# Changing a minibinder against a DUF1822 protein

The target was a DUF1822 domain-containing protein from Moorena.

Target sequence: MVTLPEPAHQLAEKRCQQQSNLEKAEQVYLNTLAVYAVNDYLQGLEFETDLYSSDSHNSIMHTFLDVADLVVKNYGKLECKPVSPDAEFVYVPEEVWQDRIGYIAVQLNDSLTEAKLLGFVENVTTNELPLRQLQPMAYFPEYLQDLPRKSTDSREV

Starting minibinder: SRERETEQAMQWQLDRMSPEARREGEALVRQRKREMRGHPDPAGALLNIFKEVLPIFRRDLKRKRAAQ

Computed backbone of the complex, before any changes:
Amino acid sequence: MVTLPEPAHQLAEKRCQQQSNLEKAEQVYLNTLAVYAVNDYLQGLEFETDLYSSDSHNSIMHTFLDVADLVVKNYGKLECKPVSPDAEFVYVPEEVWQDRIGYIAVQLNDSLTEAKLLGFVENVTTNELPLRQLQPMAYFPEYLQDLPRKSTDSREV
Amino acid sequence: SRERETEQAMQWQLDRMSPEARREGEALVRQRKREMRGHPDPAGALLNIFKEVLPIFRRDLKRKRAAQ
């Protein structure tokens, strides 16, 4: 269980305000809360993350696509998809089936004050992933540490 | 800037396309950039190019999914 603090709502508000369509604005808001929750979880495990170099921070991307990624430095991008408390599936659109190191379903309570990381999968082959197929989050730190590190040794100043 | 974000989003699509789709998308971008020279609204013109690339990208996604 992760508390959704004021900075999470501030980021979600900033991103969703870039959208004139109400359904898209809501999608962007909830996606951002899910991403923020995973960010806090990984920061608590001392992984380096980046909320701002992600596809989901780009306003063109979240206008035209359903992206909810978090950059994990030296590893890649994690897709963090929100679900309601009564959901049986998490939706994962085809545009994010590539260029992701994993997919985490994030349950948001109705008041959007708390998030629960329900579990993860390594890859997806369907738009509607049953929540019962998720691996427990207890295995996620080892999964991430066992991934190949990306070698991006740039020395530009 | 909106132009930088649009360019990044457009490149994101191109980088993920199969070789044939990427050739088609890159050719479209080159042609439209030539046509937009001197355009009074370069950010809007660039966004329109992005929107023209998007169906190429989505068609390529559908093709790859069907080949699984």
């Amino acid at each position: 269980m992760v508390t959704l603090p004021e900075p999470a709502h501030q980021l979600a508000e900033k991103r969703c305000q870039q959208q004139s369509n109400l359904e898209k604005a809501e999608q962007v808001y909830l996606n951002t809360l899910a991403v923020y929750a995973v960010n806090d979880y990984l920061q608590g495990l001392e992984f380096e993350t980046d909320l701002y170099s992600s596809d989901s921070h780009n306003s063109i991307m979240h206008t035209f696509l359903d992206v909810a990624d978090l950059v994990v430095k030296n590893y890649g991008k994690l897709e963090c998809k929100p679900v309601s408390p009564d959901a049986e599936f998490v939706y994962v659109p085809e545009e994010v089936w590539q260029d992701r190191i994993g997919y985490i379903a994030v349950q948001l309570n109705d008041s959007l004050t708390e998030a629960k990381l329900l579990g993860f999968v390594e890859n997806v082959t369907t738009n509607e992933l049953p929540l019962r197929q998720l691996q427990p989050m207890a295995y996620f730190p080892e999964y991430l540490q066992d991934l190949p590190r990306k070698s991006t040794d740039s020395r530009e100043v | 800037s909106r132009e930088r974000e649009t360019e990044q989003a457009m490149q994101w699509q191109l980088d993920r396309m199969s070789p044939e789709a990427r050739r088609e998308g890159e050719a479209l971008v080159r042609q439209r950039k030539r046509e937009m020279r001197g355009h009074p609204d370069p950010a809007g013109a660039l966004l329109n190019i992005f929107k023209e690339v998007l169906p190429i990208f989505r068609r390529d996604l559908k093709r790859k999914r069907a080949a699984q």

All structures and binding outcomes described here were computed; none was measured.

## 1. E5→S

E5, in binder helix 1, lay against target N58, hydrogen-bonded to it through the binder backbone, and also bonded to the side chain and backbone of target S59. With serine here, the design ranked far lower than its parent, the starting minibinder. Only the backbone bond to N58 survived, so serine was probably too short to reach S59.

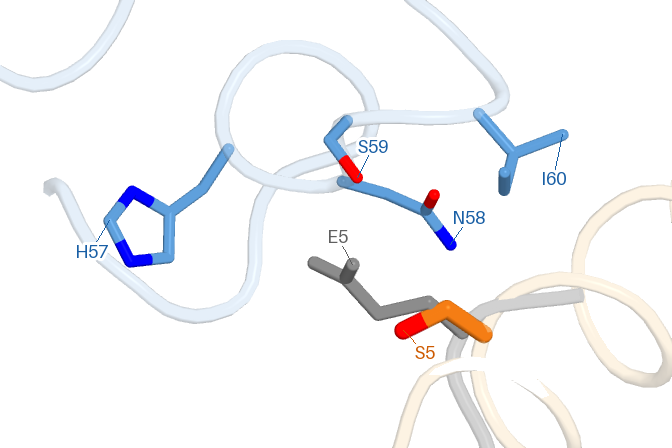
E5→S beside target N58 and S59, with the old side chain gray, the new one orange and target residues blue. Each close-up shows one of several predicted models, with close polar atoms joined by dashes; the discussion ignores those that don't recur across predictions.

## 2. A9→E

One turn along, binder A9 sat against target I60 and M61. Glutamate was predicted to be strongly deleterious. No reliable pose emerged, but a larger, charged side chain would plausibly fit poorly against these hydrophobic residues.

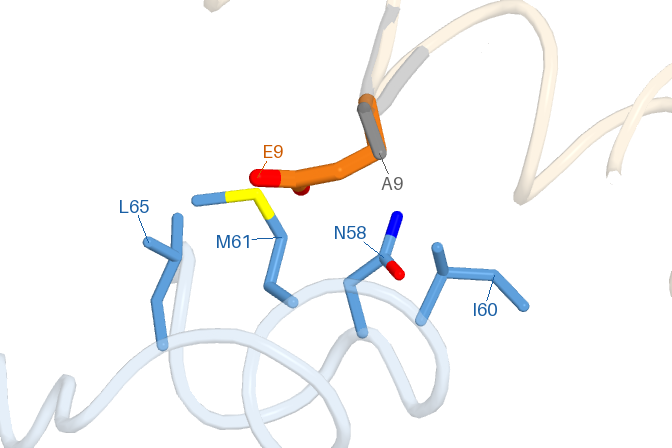
A9→E laid onto the parent's pose, near target I60 and M61.

## 3. L47→P/L54→Y

Both leucines, in binder helix 3, rested on target F64. The double change ranked far below the parent, and its placement was uncertain. Proline could have disrupted the helix and tyrosine could have crowded F64, but their effects were not separated.

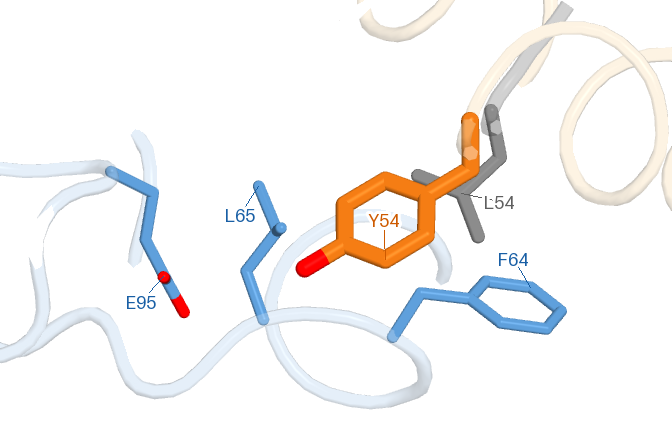
L54→Y with target F64, L65 and E95.

## 4. F50→W

F50, in binder helix 3, spanned target I60 and F64. The tryptophan design was predicted to bind much more weakly. It yielded no dependable complex; perhaps the larger indole did not fit the space available.

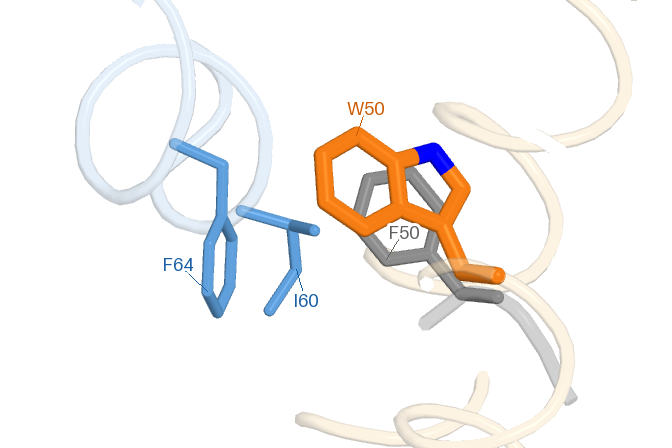
F50→W next to target I60 and F64.

## 5. A9→V

This change put valine at the binder's contact with target I60 and M61. The design ranked far lower and had no convincing pose. Since hydrophobic valine and charged glutamate both fared badly, the likely constraint at position 9 was size.

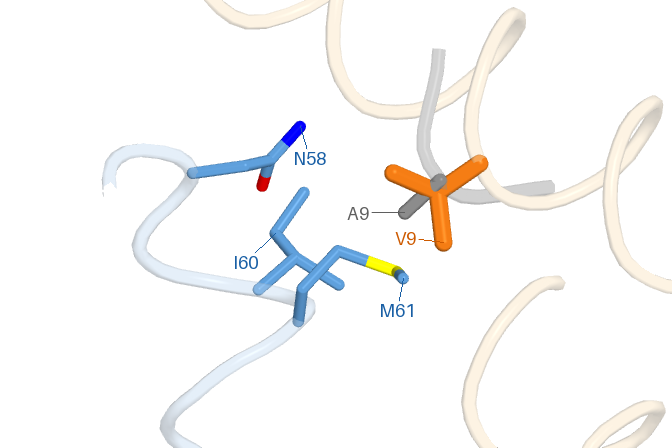
A9→V with target N58, I60 and M61.

## 6. F57→V

The ring of F57, in binder helix 3, lay against target E95. Valine was predicted to be highly deleterious, leaving the binding mode unresolved. A short, branched side chain may have covered E95 less well, and valine is also a relatively poor helix former.

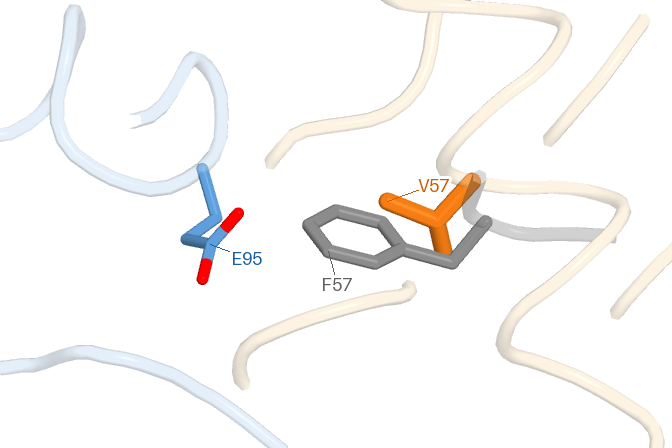
F57→V beside target E95.

## 7. E5→D/F50→A

In the parent, E5 engaged target N58 and S59, while F50 covered target I60 and F64. Shortening both gave a design that ranked lower. Binder D5 held N58 but lost S59, and A50 held F64 but lost I60. Elsewhere, binder R2 left I60 and F57 picked up target L65. Either the missing hydrogen bonds or the thinner packing around I60 could have been responsible.

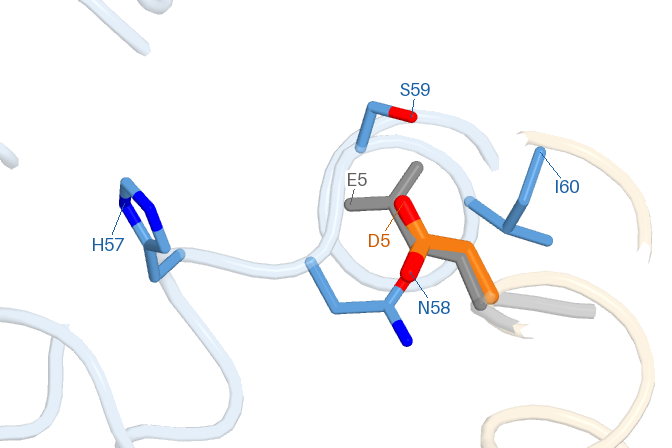
E5→D near target N58 and S59.

## 8. T6→S

T6, in binder helix 1, only grazed target I60. With serine, the binder was predicted to bind more weakly. S6 still grazed I60, which lost its contact with binder R2 and gained one with L47. These small shifts did not clearly explain the result.

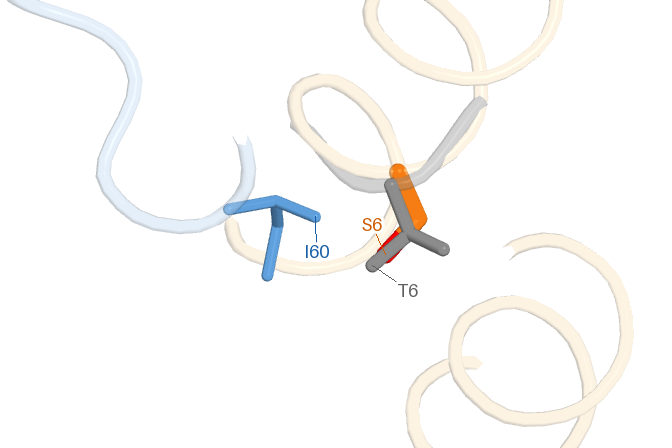
T6→S alongside target I60.

## 9. Q8→E/R58→K

Binder Q8, in helix 1, brushed target N58, and R58, in helix 3, hydrogen-bonded to the backbone of target F64. Together the changes were predicted to be beneficial, and this design became the parent. E8 remained at the fringe, while K58 gave up the backbone bond and formed a salt bridge with target E95. That charge pairing may have helped, although neither change was tested alone.

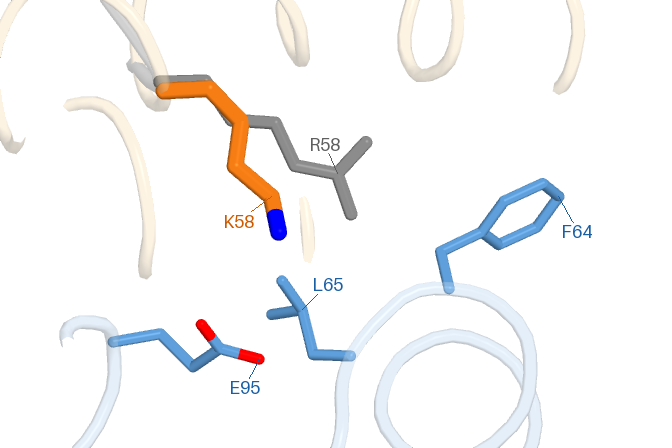
R58→K with target F64, L65 and E95.

## 10. W12→G/K64→I

W12, in binder helix 1, hydrogen-bonded to target D55 and nestled against D55, M61 and L65. Binder K64, in helix 3, scarcely reached target Q98. The design ranked far lower than the new parent and could not be placed reliably. Losing the indole to a helix-weakening glycine seemed the likelier cause, but a cost from I64 could not be excluded.

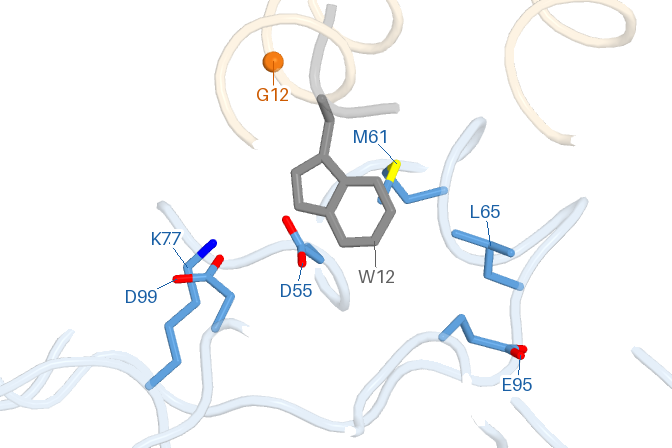
W12→G among target residues including D55, M61 and L65.

## 11. E8→K/F50→V

Binder E8 made glancing contact with target N58, and F50 lay across target I60 and F64. This pair of changes was predicted to be strongly deleterious, with no trustworthy pose. Charge reversal, valine's branched shape or both might have mattered. Lost bulk alone seemed insufficient, because the design carrying the even smaller A50 had suffered less.

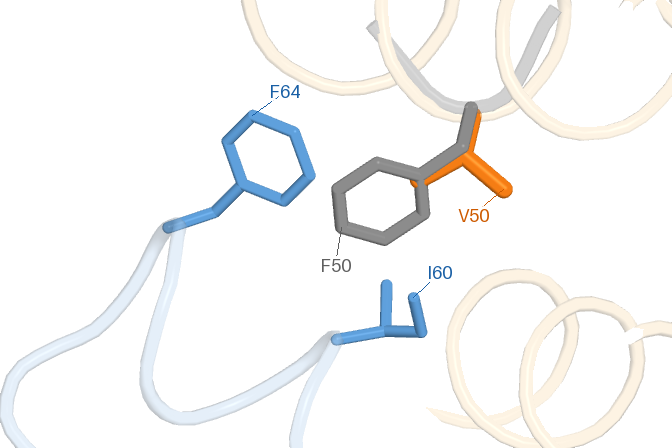
F50→V beside target I60 and F64.

## 12. E5→Q

Glutamine kept the length of binder E5, the partner of target N58 and S59, while removing its charge. The design ranked lower. Q5 preserved the N58 contacts and the bond to the S59 side chain, but lost the bond to the S59 backbone. Taken with serine and aspartate, this suggested that the site favored both glutamate's reach and its carboxylate, whose oxygens can each accept hydrogen bonds.

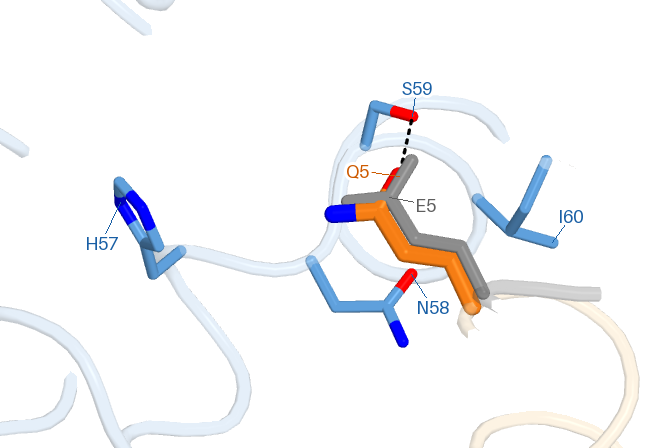
E5→Q with target N58 and S59.

## 13. K62→R

K62, in binder helix 3, had no persistent contact with the target. Arginine was predicted to be neutral, and the parent was retained. R62 only skimmed target E94, consistent with a charge-preserving change at the edge of the interface.

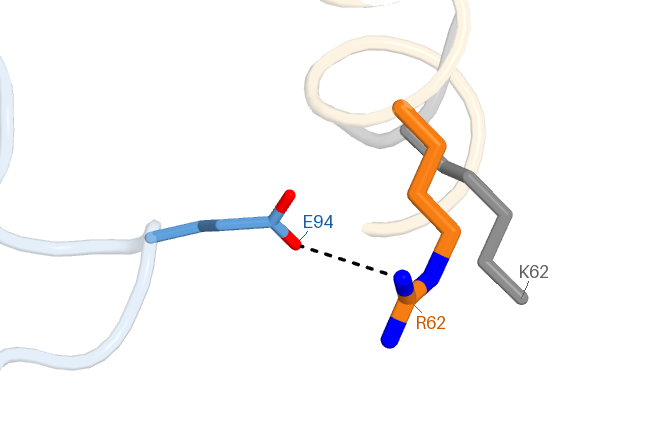
K62→R near target E94.

## 14. L61→F

The neighboring binder residue, L61, leaned on E94 and E95 in a target loop. Phenylalanine here ranked far lower. Without a credible pose the reason stayed uncertain, though a rigid ring may have been too bulky against the loop.

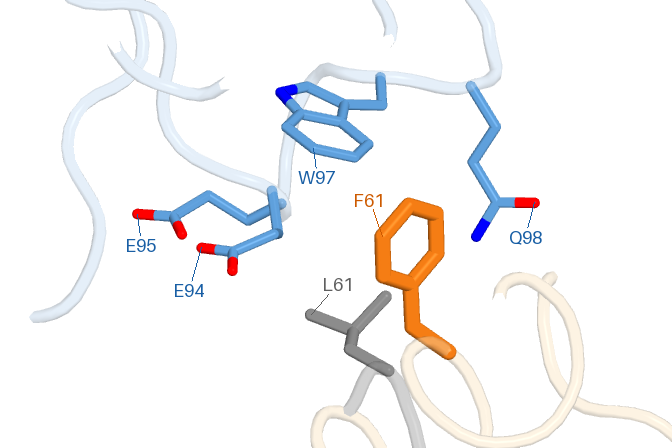
L61→F with target E94, E95, W97 and Q98.

## 15. R2→L

At the start of binder helix 1, R2 hydrogen-bonded to target S59 and rested on I60. The leucine design was predicted to bind more tightly and became the parent. L2 kept the I60 contact without the hydrogen bond, suggesting that a nonpolar partner for the isoleucine was worth more than that polar interaction.

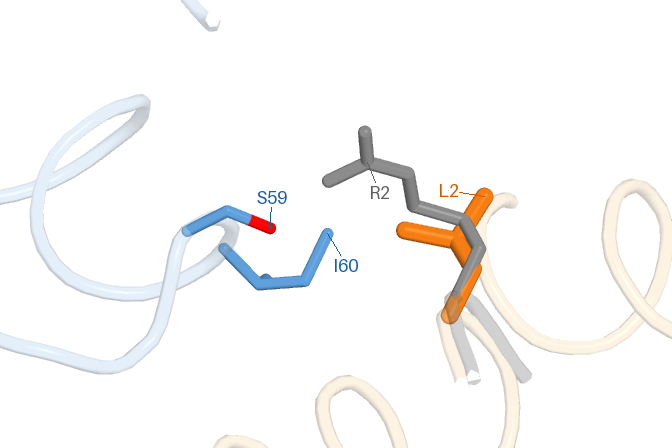
R2→L beside target S59 and I60.

## 16. K58→N

In this parent's model, K58 of binder helix 3 lightly touched target F64 and L65. Asparagine was predicted to be deleterious. N58 of the binder made no lasting target contact. A short, neutral side chain could not form the E95 salt bridge seen earlier, but that bridge did not appear in every model, so the explanation remained tentative.

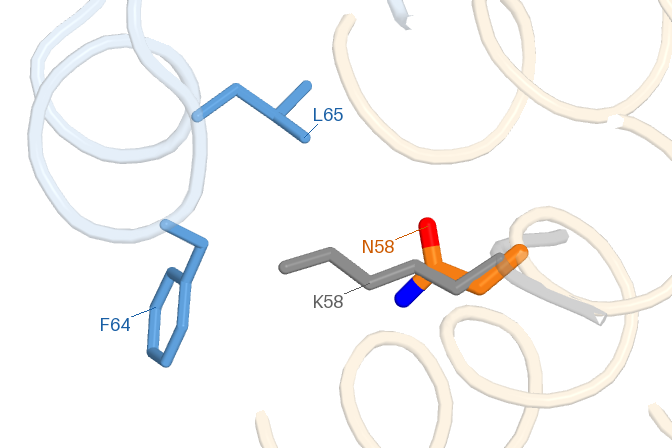
K58→N near target F64 and L65.

## 17. Q13→L

Q13, in binder helix 1, had no consistent target partner. With leucine the design ranked higher, and the change was kept. L13 just reached target L65. It may have extended the hydrophobic face or stabilized the helix, but so faint a contact did not settle the matter.

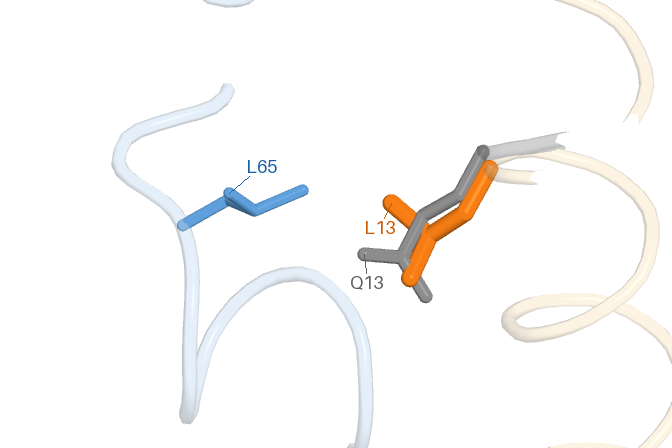
Q13→L alongside target L65.

## The best design and what the target favored

Design 17 was the best overall. It carried R2→L/Q8→E/Q13→L/R58→K, ranked far higher than the starting minibinder, and had a confidently predicted interface.

Final sequence: SLERETEEAMQWLLDRMSPEARREGEALVRQRKREMRGHPDPAGALLNIFKEVLPIFKRDLKRKRAAQ

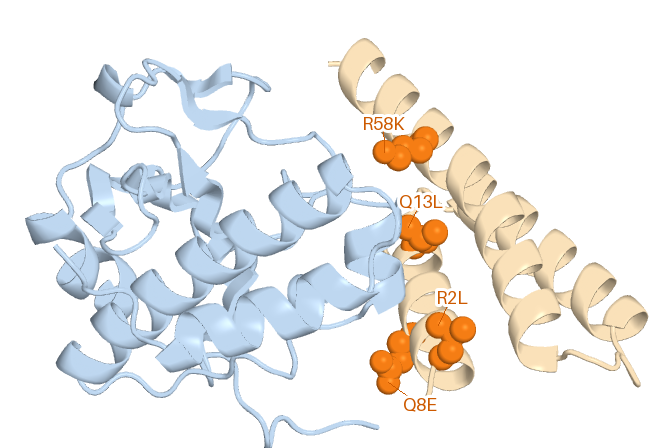
The final complex, with the target pale blue, the binder pale orange and side chains that differ from the start as orange spheres.

The predictions favored close nonpolar packing over target I60, M61, F64 and L65, bordered by polar contacts. On binder helix 1, that meant leucine at 2, a small alanine at 9 and leucine at the peripheral position 13. Glutamate was preferred at 5 for bonding to target S59. Binder W12 joined the hydrophobic patch to target D55, and R16, which was never varied, paired with target D99.

On binder helix 3, L47, F50, K51 and L54 surrounded target F64. Farther along, F57, K58, L61 and the unvaried R65 met the target loop bearing E94, E95 and W97. The models preferred phenylalanine at 50 and 57, a long, positive side chain at 58, and leucine at 61.

They disfavored extra bulk at binder positions 9, 50 and 61, shortening or neutralizing E5, and valine at 57. Even trimming T6 to serine carried a predicted cost. Designs that put glycine or proline into the contacting helices also ranked far lower, although each carried a second change.